Changing a nanobody's interface with TnpV

The target is the TnpV protein from Gemmiger, possibly a single domain of it: MDMTNLNGYLVPKMAMKETHRPPVGRIGLQREKFLQENHSLLYDKMLLDGTLYSDLKQTEQRYWEQVEQTITKLLVSNPAPDKNNDPLGWTAHMNSLQAQAAELAMPIVTSL

The starting binder is a nanobody, numbered sequentially along its chain: EVQLVESGGGLVQAGGSLRLSCVASGIGSSLDYAAWYRQPPGNERDWVATITPSRTRYADSVKGRFTVSRDNAKNTLYLQMNSLEPEDTATYYCWDIERFIWGQGTLVTVSS

The two are predicted to dock like this:
Amino acid sequence: MDMTNLNGYLVPKMAMKETHRPPVGRIGLQREKFLQENHSLLYDKMLLDGTLYSDLKQTEQRYWEQVEQTITKLLVSNPAPDKNNDPLGWTAHMNSLQAQAAELAMPIVTSL
Amino acid sequence: EVQLVESGGGLVQAGGSLRLSCVASGIGSSLDYAAWYRQPPGNERDWVATITPSRTRYADSVKGRFTVSRDNAKNTLYLQMNSLEPEDTATYYCWDIERFIWGQGTLVTVSS
């Protein structure tokens, strides 16, 4: 079977008409590393099943959607100071919200 | 240094349309996971729409009227707003979810 490389994946040439498989981002790569290092048998199964890419992308989407939803909730319950009057306070507040959202979303990356 | 700059806001009559743009500049800016939020006068920021590599999501209040899209060649996120209502009056912000970067905002005023 003729194969070609697409963003680090080998794909059949007959399936290559246009690039439609976006690369795995930072969170997806973190999950891949987690699976490789901590669940190698599951990782190998997902490679053989052809389900790995879908799992990494779905994890990535769930992670970022959780971050988005958490930030939306936190902005309502913990309003930021006015950016024009207190730009340093605004930045510190937003960084804190980012850290909280990332912490709450991280179990998604390591879930089985 | 990654920056987001929104544009396209202005005054429009109810029932009208506007298209907002958010241009991302800087190395590593991809807008793969990005969102539009809005902040009505005197209120907190509300989620409007999210775009990911595989899907878009919309707040119930804008579904069917607003469309989020992305032009990767221009590194630009768009929000097409149709059938505008006075309650859509707000400062609209784009957000790079992965990098936790917000734009400066663009004001949309919908008059009756």
């Amino acid at each position: 079977m003729d194969m070609t490389n697409l963003n680090g994946y080998l794909v059949p040439k007959m399936a290559m008409k246009e690039t439609h498989r976006p690369p795995v981002g930072r969170i997806g790569l973190q999950r891949e590393k987690f699976l490789q290092e901590n669940h190698s048998l599951l990782y190998d199964k997902m490679l053989l099943d052809g389900t790995l890419y879908s799992d990494l992308k779905q994890t990535e989407q769930r992670y970022w959607e959780q971050v988005e939803q958490t930030i939306t909730k936190l902005l309502v319950s913990n309003p930021a100071p006015d950016k024009n009057n207190d730009p340093l306070g605004w930045t510190a507040h937003m960084n804190s919200l980012q850290a909280q959202a990332a912490e709450l979303a991280m179990p998604i990356v390591t879930s089985l | 240094e990654v920056q987001l700059v929104e544009s396209g806001g202005g005054l429009v009559q109810a029932g009208g349309s506007l298209r907002l743009s958010c241009v991302a500049s800087g190395i590593g800016s991809s807008l793969d996971y990005a969102a539009w939020y809005r902040q009505p006068p005197g209120n907190e920021r509300d989620w409007v729409a999210t775009i990911t590599p595989s899907r878009t999501r919309y707040a119930d209040s804008v579904k069917g009227r607003f469309t989020v899209s992305r032009d990767n060649a221009k590194n630009t996120l768009y929000l097409q707003m149709n059938s505008l209502e006075p309650e859509d009056t707000a400062t609209y912000y784009c957000w790079d979810i992965e990098r936790f970067i917000w734009g400066q905002g663009t004001l949309v005023t919908v008059s009756s």

All structures here are computer models, and every effect on binding is predicted by scoring them rather than measured.

The first mutant is R57H/E98Q. In the parent, meaning the best design so far, binder R57 in CDR2 forms a salt bridge with target E68, and binder E98 in CDR3 lies against target W64. The mutant scores far below the parent and cannot be placed reliably on the target. Histidine is shorter than arginine and mostly uncharged, so a lost salt bridge is plausible, but the two changes cannot be judged separately.

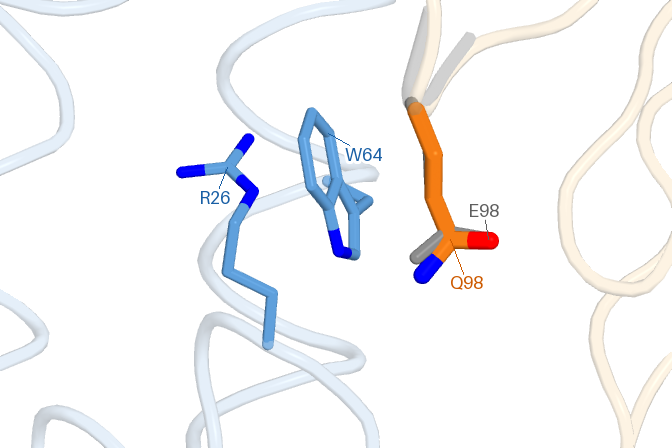
E98Q is overlaid on the parent's pose near target R26 and W64, with the old side chain gray, the new one orange and target residues blue. Each close-up shows one of several predicted models, with close polar atoms joined by dashes; the text goes by what most predictions agree on, which may be fewer bonds.

Y33I changes a CDR1 tyrosine that rests against target Q61 and W64. Predicted affinity is much lower, and no dependable binding mode emerges. Isoleucine is hydrophobic but probably lacks the reach and flat face that suit tyrosine to this surface.

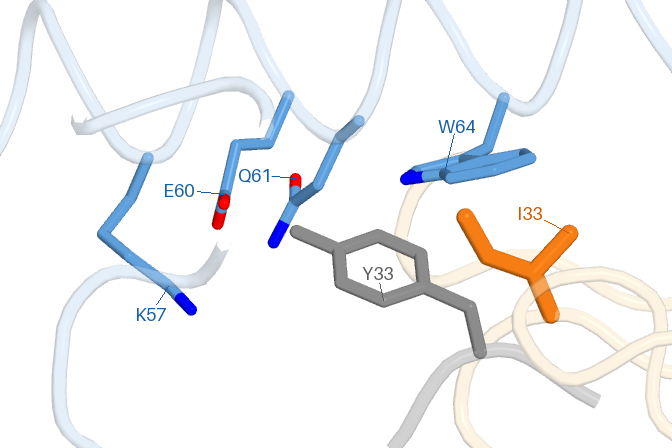
Y33I is shown with target K57, E60, Q61 and W64.

Y33V puts valine in place of the same tyrosine, beside target Q61 and W64. This is predicted to diminish binding greatly, again leaving the orientation uncertain. Both branched replacements suggest that hydrophobicity alone cannot stand in for the ring.

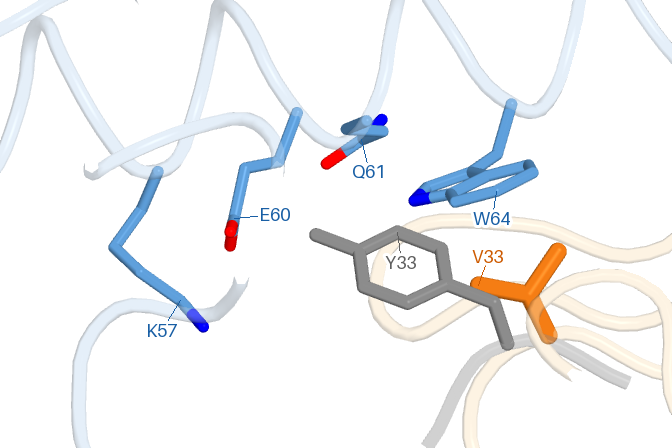
Y33V appears beside target K57, E60, Q61 and W64.

T52I alters a CDR2 threonine that only grazes target Q61 and E65. By the score, the mutant is superior. Binder I52 makes the same faint contacts, but its neighbor P53 now meets target Q61, so the larger side chain may help by adjusting how the loop sits. T52I joins the parent.

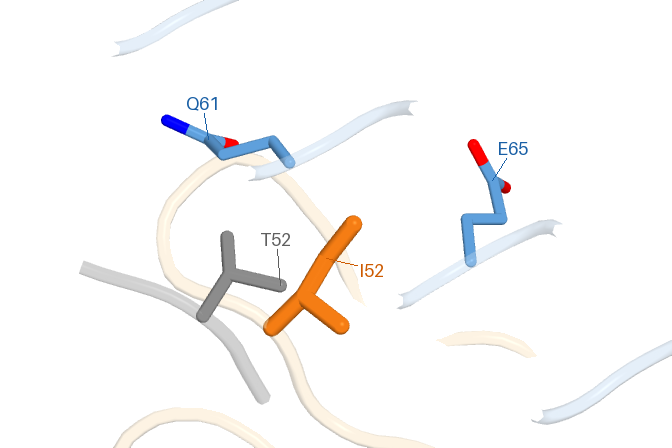
T52I is shown near target Q61 and E65.

S54L replaces a CDR2 serine that hydrogen-bonds to target Q61, with its backbone also bonding to that residue. The change is predicted to be harmful. Leucine still touches Q61, but the hydrogen bonds are gone, and in this loop arrangement nonpolar contact seems a poor substitute. The parent keeps S54.

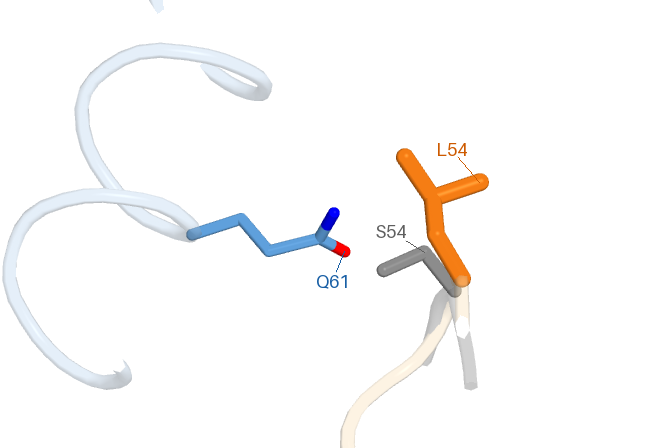
S54L is drawn with target Q61.

F100D changes a CDR3 phenylalanine nestled against target I71, M94 and Q98. The mutant scores far below the parent, and the model finds no convincing placement. Aspartate removes the ring and brings a charge to a largely nonpolar patch, where shedding its water would probably be costly.

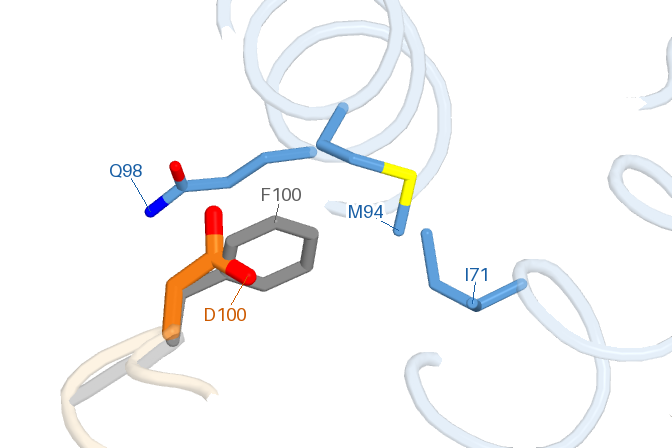
F100D is overlaid on the parent's pose, with target I71, M94 and Q98.

R57A/F100Y changes both the arginine paired with target E68 and the phenylalanine against target I71, M94 and Q98. Predicted affinity is far lower, with no trustworthy arrangement of the complex. Alanine cannot form the salt bridge, and tyrosine's hydroxyl may fit the patch poorly. Either could be responsible, so whether position 100 accepts tyrosine remains open.

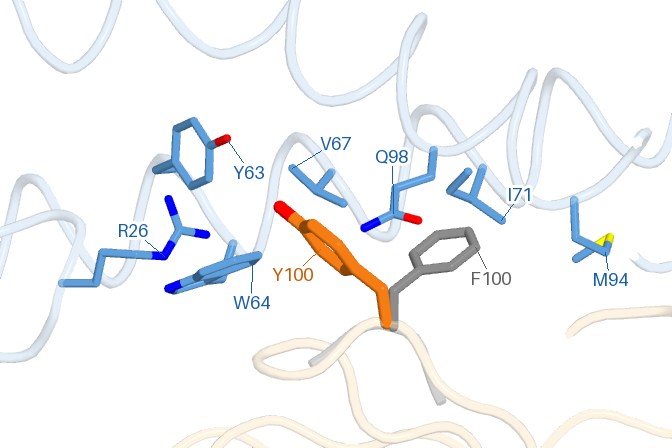
F100Y is overlaid on the parent's pose among target residues including W64, V67, I71, M94 and Q98.

P53F/S54L changes adjacent CDR2 residues, the proline touching target Q61 and the serine hydrogen-bonded to it. The pair is predicted to boost binding. Binder F53 reaches target Y9, P22 and K57 as well as Q61, while binder L54 now meets target L6. The ring's wider contact probably matters, since S54L alone scored below its parent, though leucine may behave differently beside phenylalanine. Both changes are carried forward.

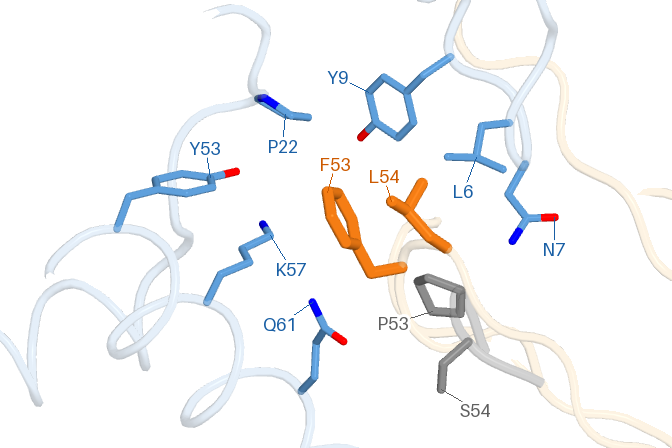
P53F/S54L is shown with target residues including L6, Y9, P22, K57 and Q61.

Y33E replaces the tyrosine that, in the current parent, hydrogen-bonds to target E60 and lies against E60, Q61 and W64. The mutant is greatly inferior by the score. Binder E33 retains only the W64 contact. Elsewhere, binder T50 loses its hydrogen bond to target E68 and binder R57 its salt bridge to target E65, although binder E98 gains one with target R26. As with isoleucine and valine, losing the ring is the likely problem, perhaps compounded here by repulsion from E60.

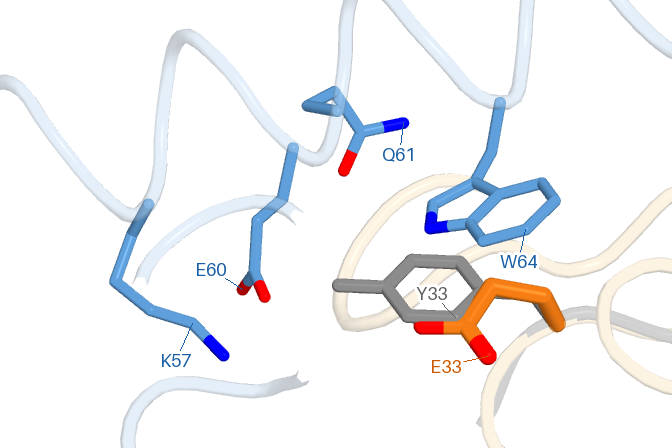
Y33E is drawn with target K57, E60, Q61 and W64.

W95Y changes a CDR3 tryptophan in contact with target E68 and I71. Predicted affinity is lower. Tyrosine keeps the I71 contact and loses E68, though that loss need not be the cause. Its ring or hydroxyl may simply fit the space awkwardly.

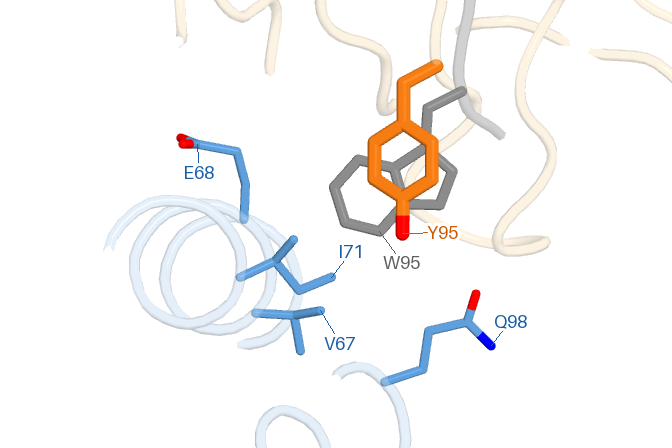
W95Y appears with target V67, E68, I71 and Q98.

R55G removes the CDR2 side chain that forms a salt bridge with target E65. This is predicted to be very harmful. The binder shifts, leaving G55 just brushing target Y9, L10 and V11. The T50 hydrogen bond to target E68 and the R57 salt bridge to target E65 also disappear. Binder R55 therefore seems to hold its neighbors in position, and glycine's flexibility may add to the disruption.

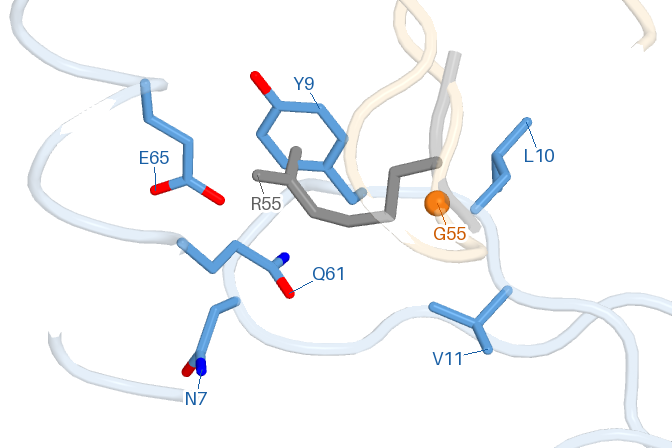
R55G is shown with target N7, Y9, L10, V11, Q61 and E65.

F53P/E98R changes the binder phenylalanine against target Y9, P22, K57 and Q61, and the binder glutamate against target W64. The mutant scores far below the parent. Proline makes only faint contact with Q61, and arginine still touches W64. Binder L54 now meets Q61, while binder Y33 loses its hydrogen bond and packing with target E60. The missing ring is a likely contributor, but the charge reversal could matter too.

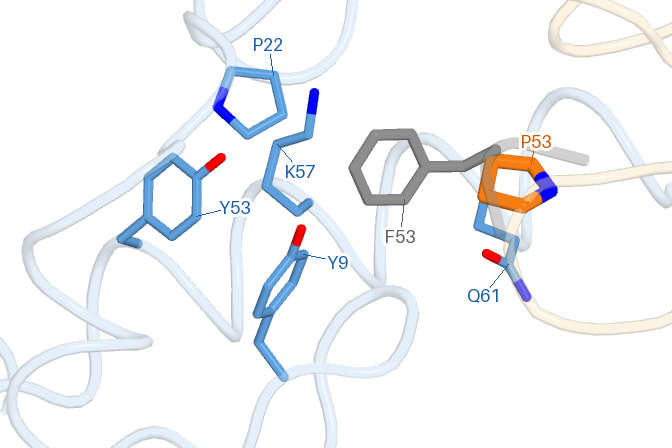
F53P is drawn with target Y9, P22, Y53, K57 and Q61.

W95L puts leucine in place of the tryptophan touching target E68 and I71. The change is predicted to be helpful. Leucine itself makes no consistent target contact. In the framework, however, binder Y37 gains packing against target T72, and binder W102 gains target L75 while losing M94. A smaller, nonaromatic side chain may let these neighbors settle against the helix, which tyrosine perhaps remains too bulky to allow. W95L enters the parent.

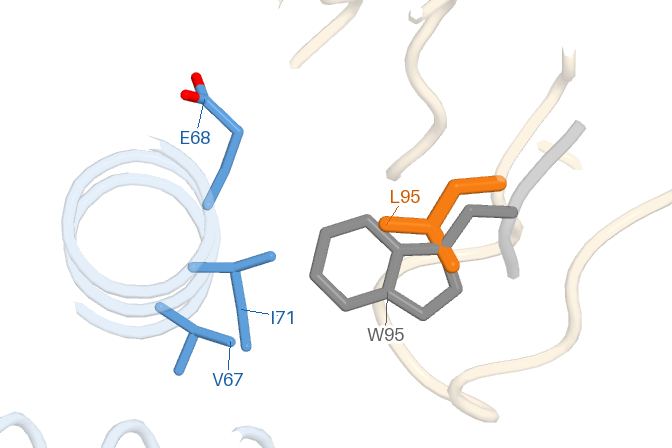
W95L is shown near target V67, E68 and I71.

F53P, now on its own, removes the ring that contacts target P22, K57 and Q61 in this parent. By the score, the mutant is inferior. Proline keeps only Q61, and binder I52 loses target W64. Binder L54 gains packing and a backbone hydrogen bond with Q61, apparently too little to compensate. This isolates a predicted benefit of F53 when L54 is present, probably from its wider reach.

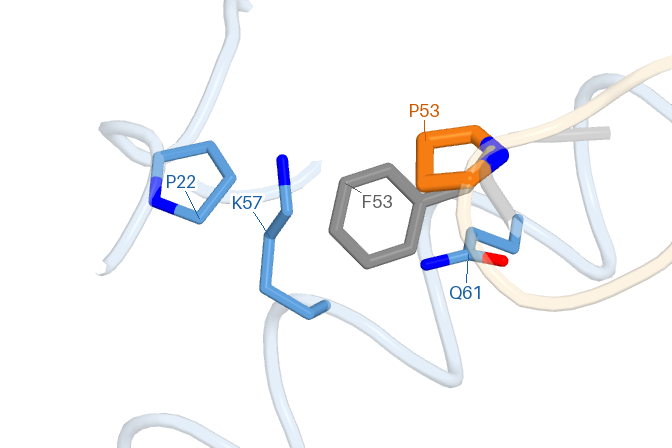
F53P appears with target P22, K57 and Q61.

I52N/R57H changes two CDR2 residues. Binder I52 now lies against target Q61, W64 and E65, while binder R57 forms salt bridges with target E65 and E68 and touches Q69. Predicted affinity is much lower, and the model cannot settle on a placement. Weaker nonpolar packing and lost charge pairing are both plausible. Every mutant lacking R57 has scored poorly, but each carries a second change.

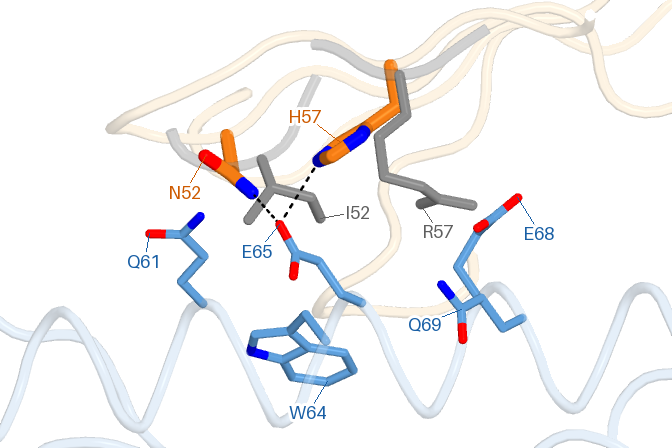
I52N/R57H is shown with target Q61, W64, E65, E68 and Q69.

I97L swaps a CDR3 isoleucine, which touches target V67 and E68, for its isomer. The change is predicted to be harmless, scoring about level with the parent. Leucine keeps E68 and loses V67, suggesting some tolerance for side-chain shape here. The parent retains I97.

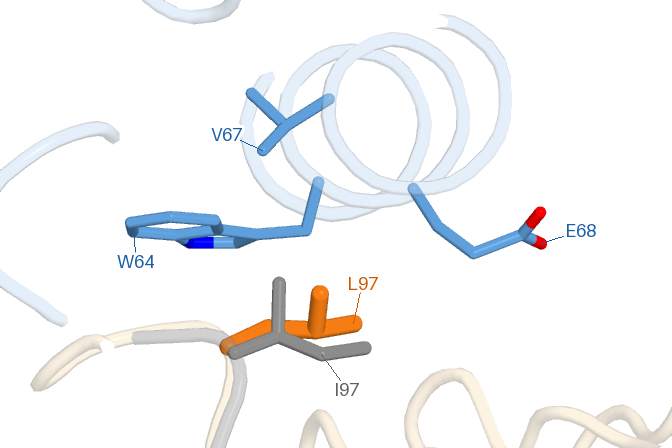
I97L is drawn with target W64, V67 and E68.

R55H replaces the arginine paired with target E65. It is predicted to diminish binding sharply. Histidine makes no lasting target contact, although binder W47 gains a hydrogen bond to target E68 and binder I97 gains contact with target W64. Together with R55G, this suggests that the position needs arginine's length and positive charge.

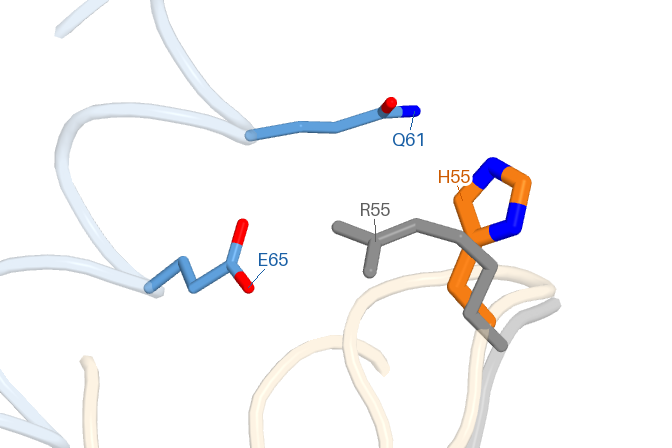
R55H is shown beside target Q61 and E65.

The best design overall carries T52I/P53F/S54L/W95L. It scores far above the starting nanobody, and its interface is modelled with confidence. Its sequence is: EVQLVESGGGLVQAGGSLRLSCVASGIGSSLDYAAWYRQPPGNERDWVATIIFLRTRYADSVKGRFTVSRDNAKNTLYLQMNSLEPEDTATYYCLDIERFIWGQGTLVTVSS

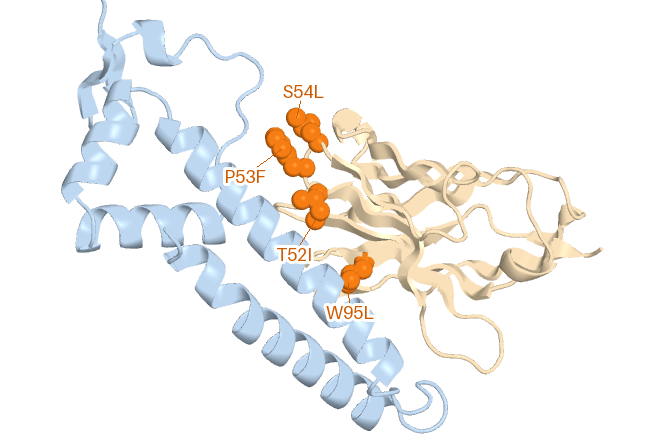
The final complex shows the target in pale blue and the binder in pale orange, with side chains that differ from the start as orange spheres.

The predictions favor a binder that meets this largely helical surface with positive charge at its glutamates and aromatic rings alongside. Binder R55 pairs with target E65, and binder R57 with E65 and E68, though only R55 is tested alone. Tyrosine is favored at binder position 33, against target E60, Q61 and W64, and phenylalanine at 100, against target I71, M94 and Q98. In CDR2, the predictions prefer isoleucine to threonine at 52 and phenylalanine to proline at 53, where the ring reaches target P22 and K57. Leucine at 54 is supported only in company with F53.

At binder position 95, leucine is favored over both rings despite making no steady contact, possibly because it helps framework Y37 and W102 sit against target T72 and L75. Position 97 accepts isoleucine or leucine. Binder Y37, E44, W47, T50 and W102 all contact the target in the model, but their preferences are untested. The predictions argue against shorter, uncharged replacements for R55, nonaromatic replacements for Y33, aspartate at 100 and tyrosine at 95.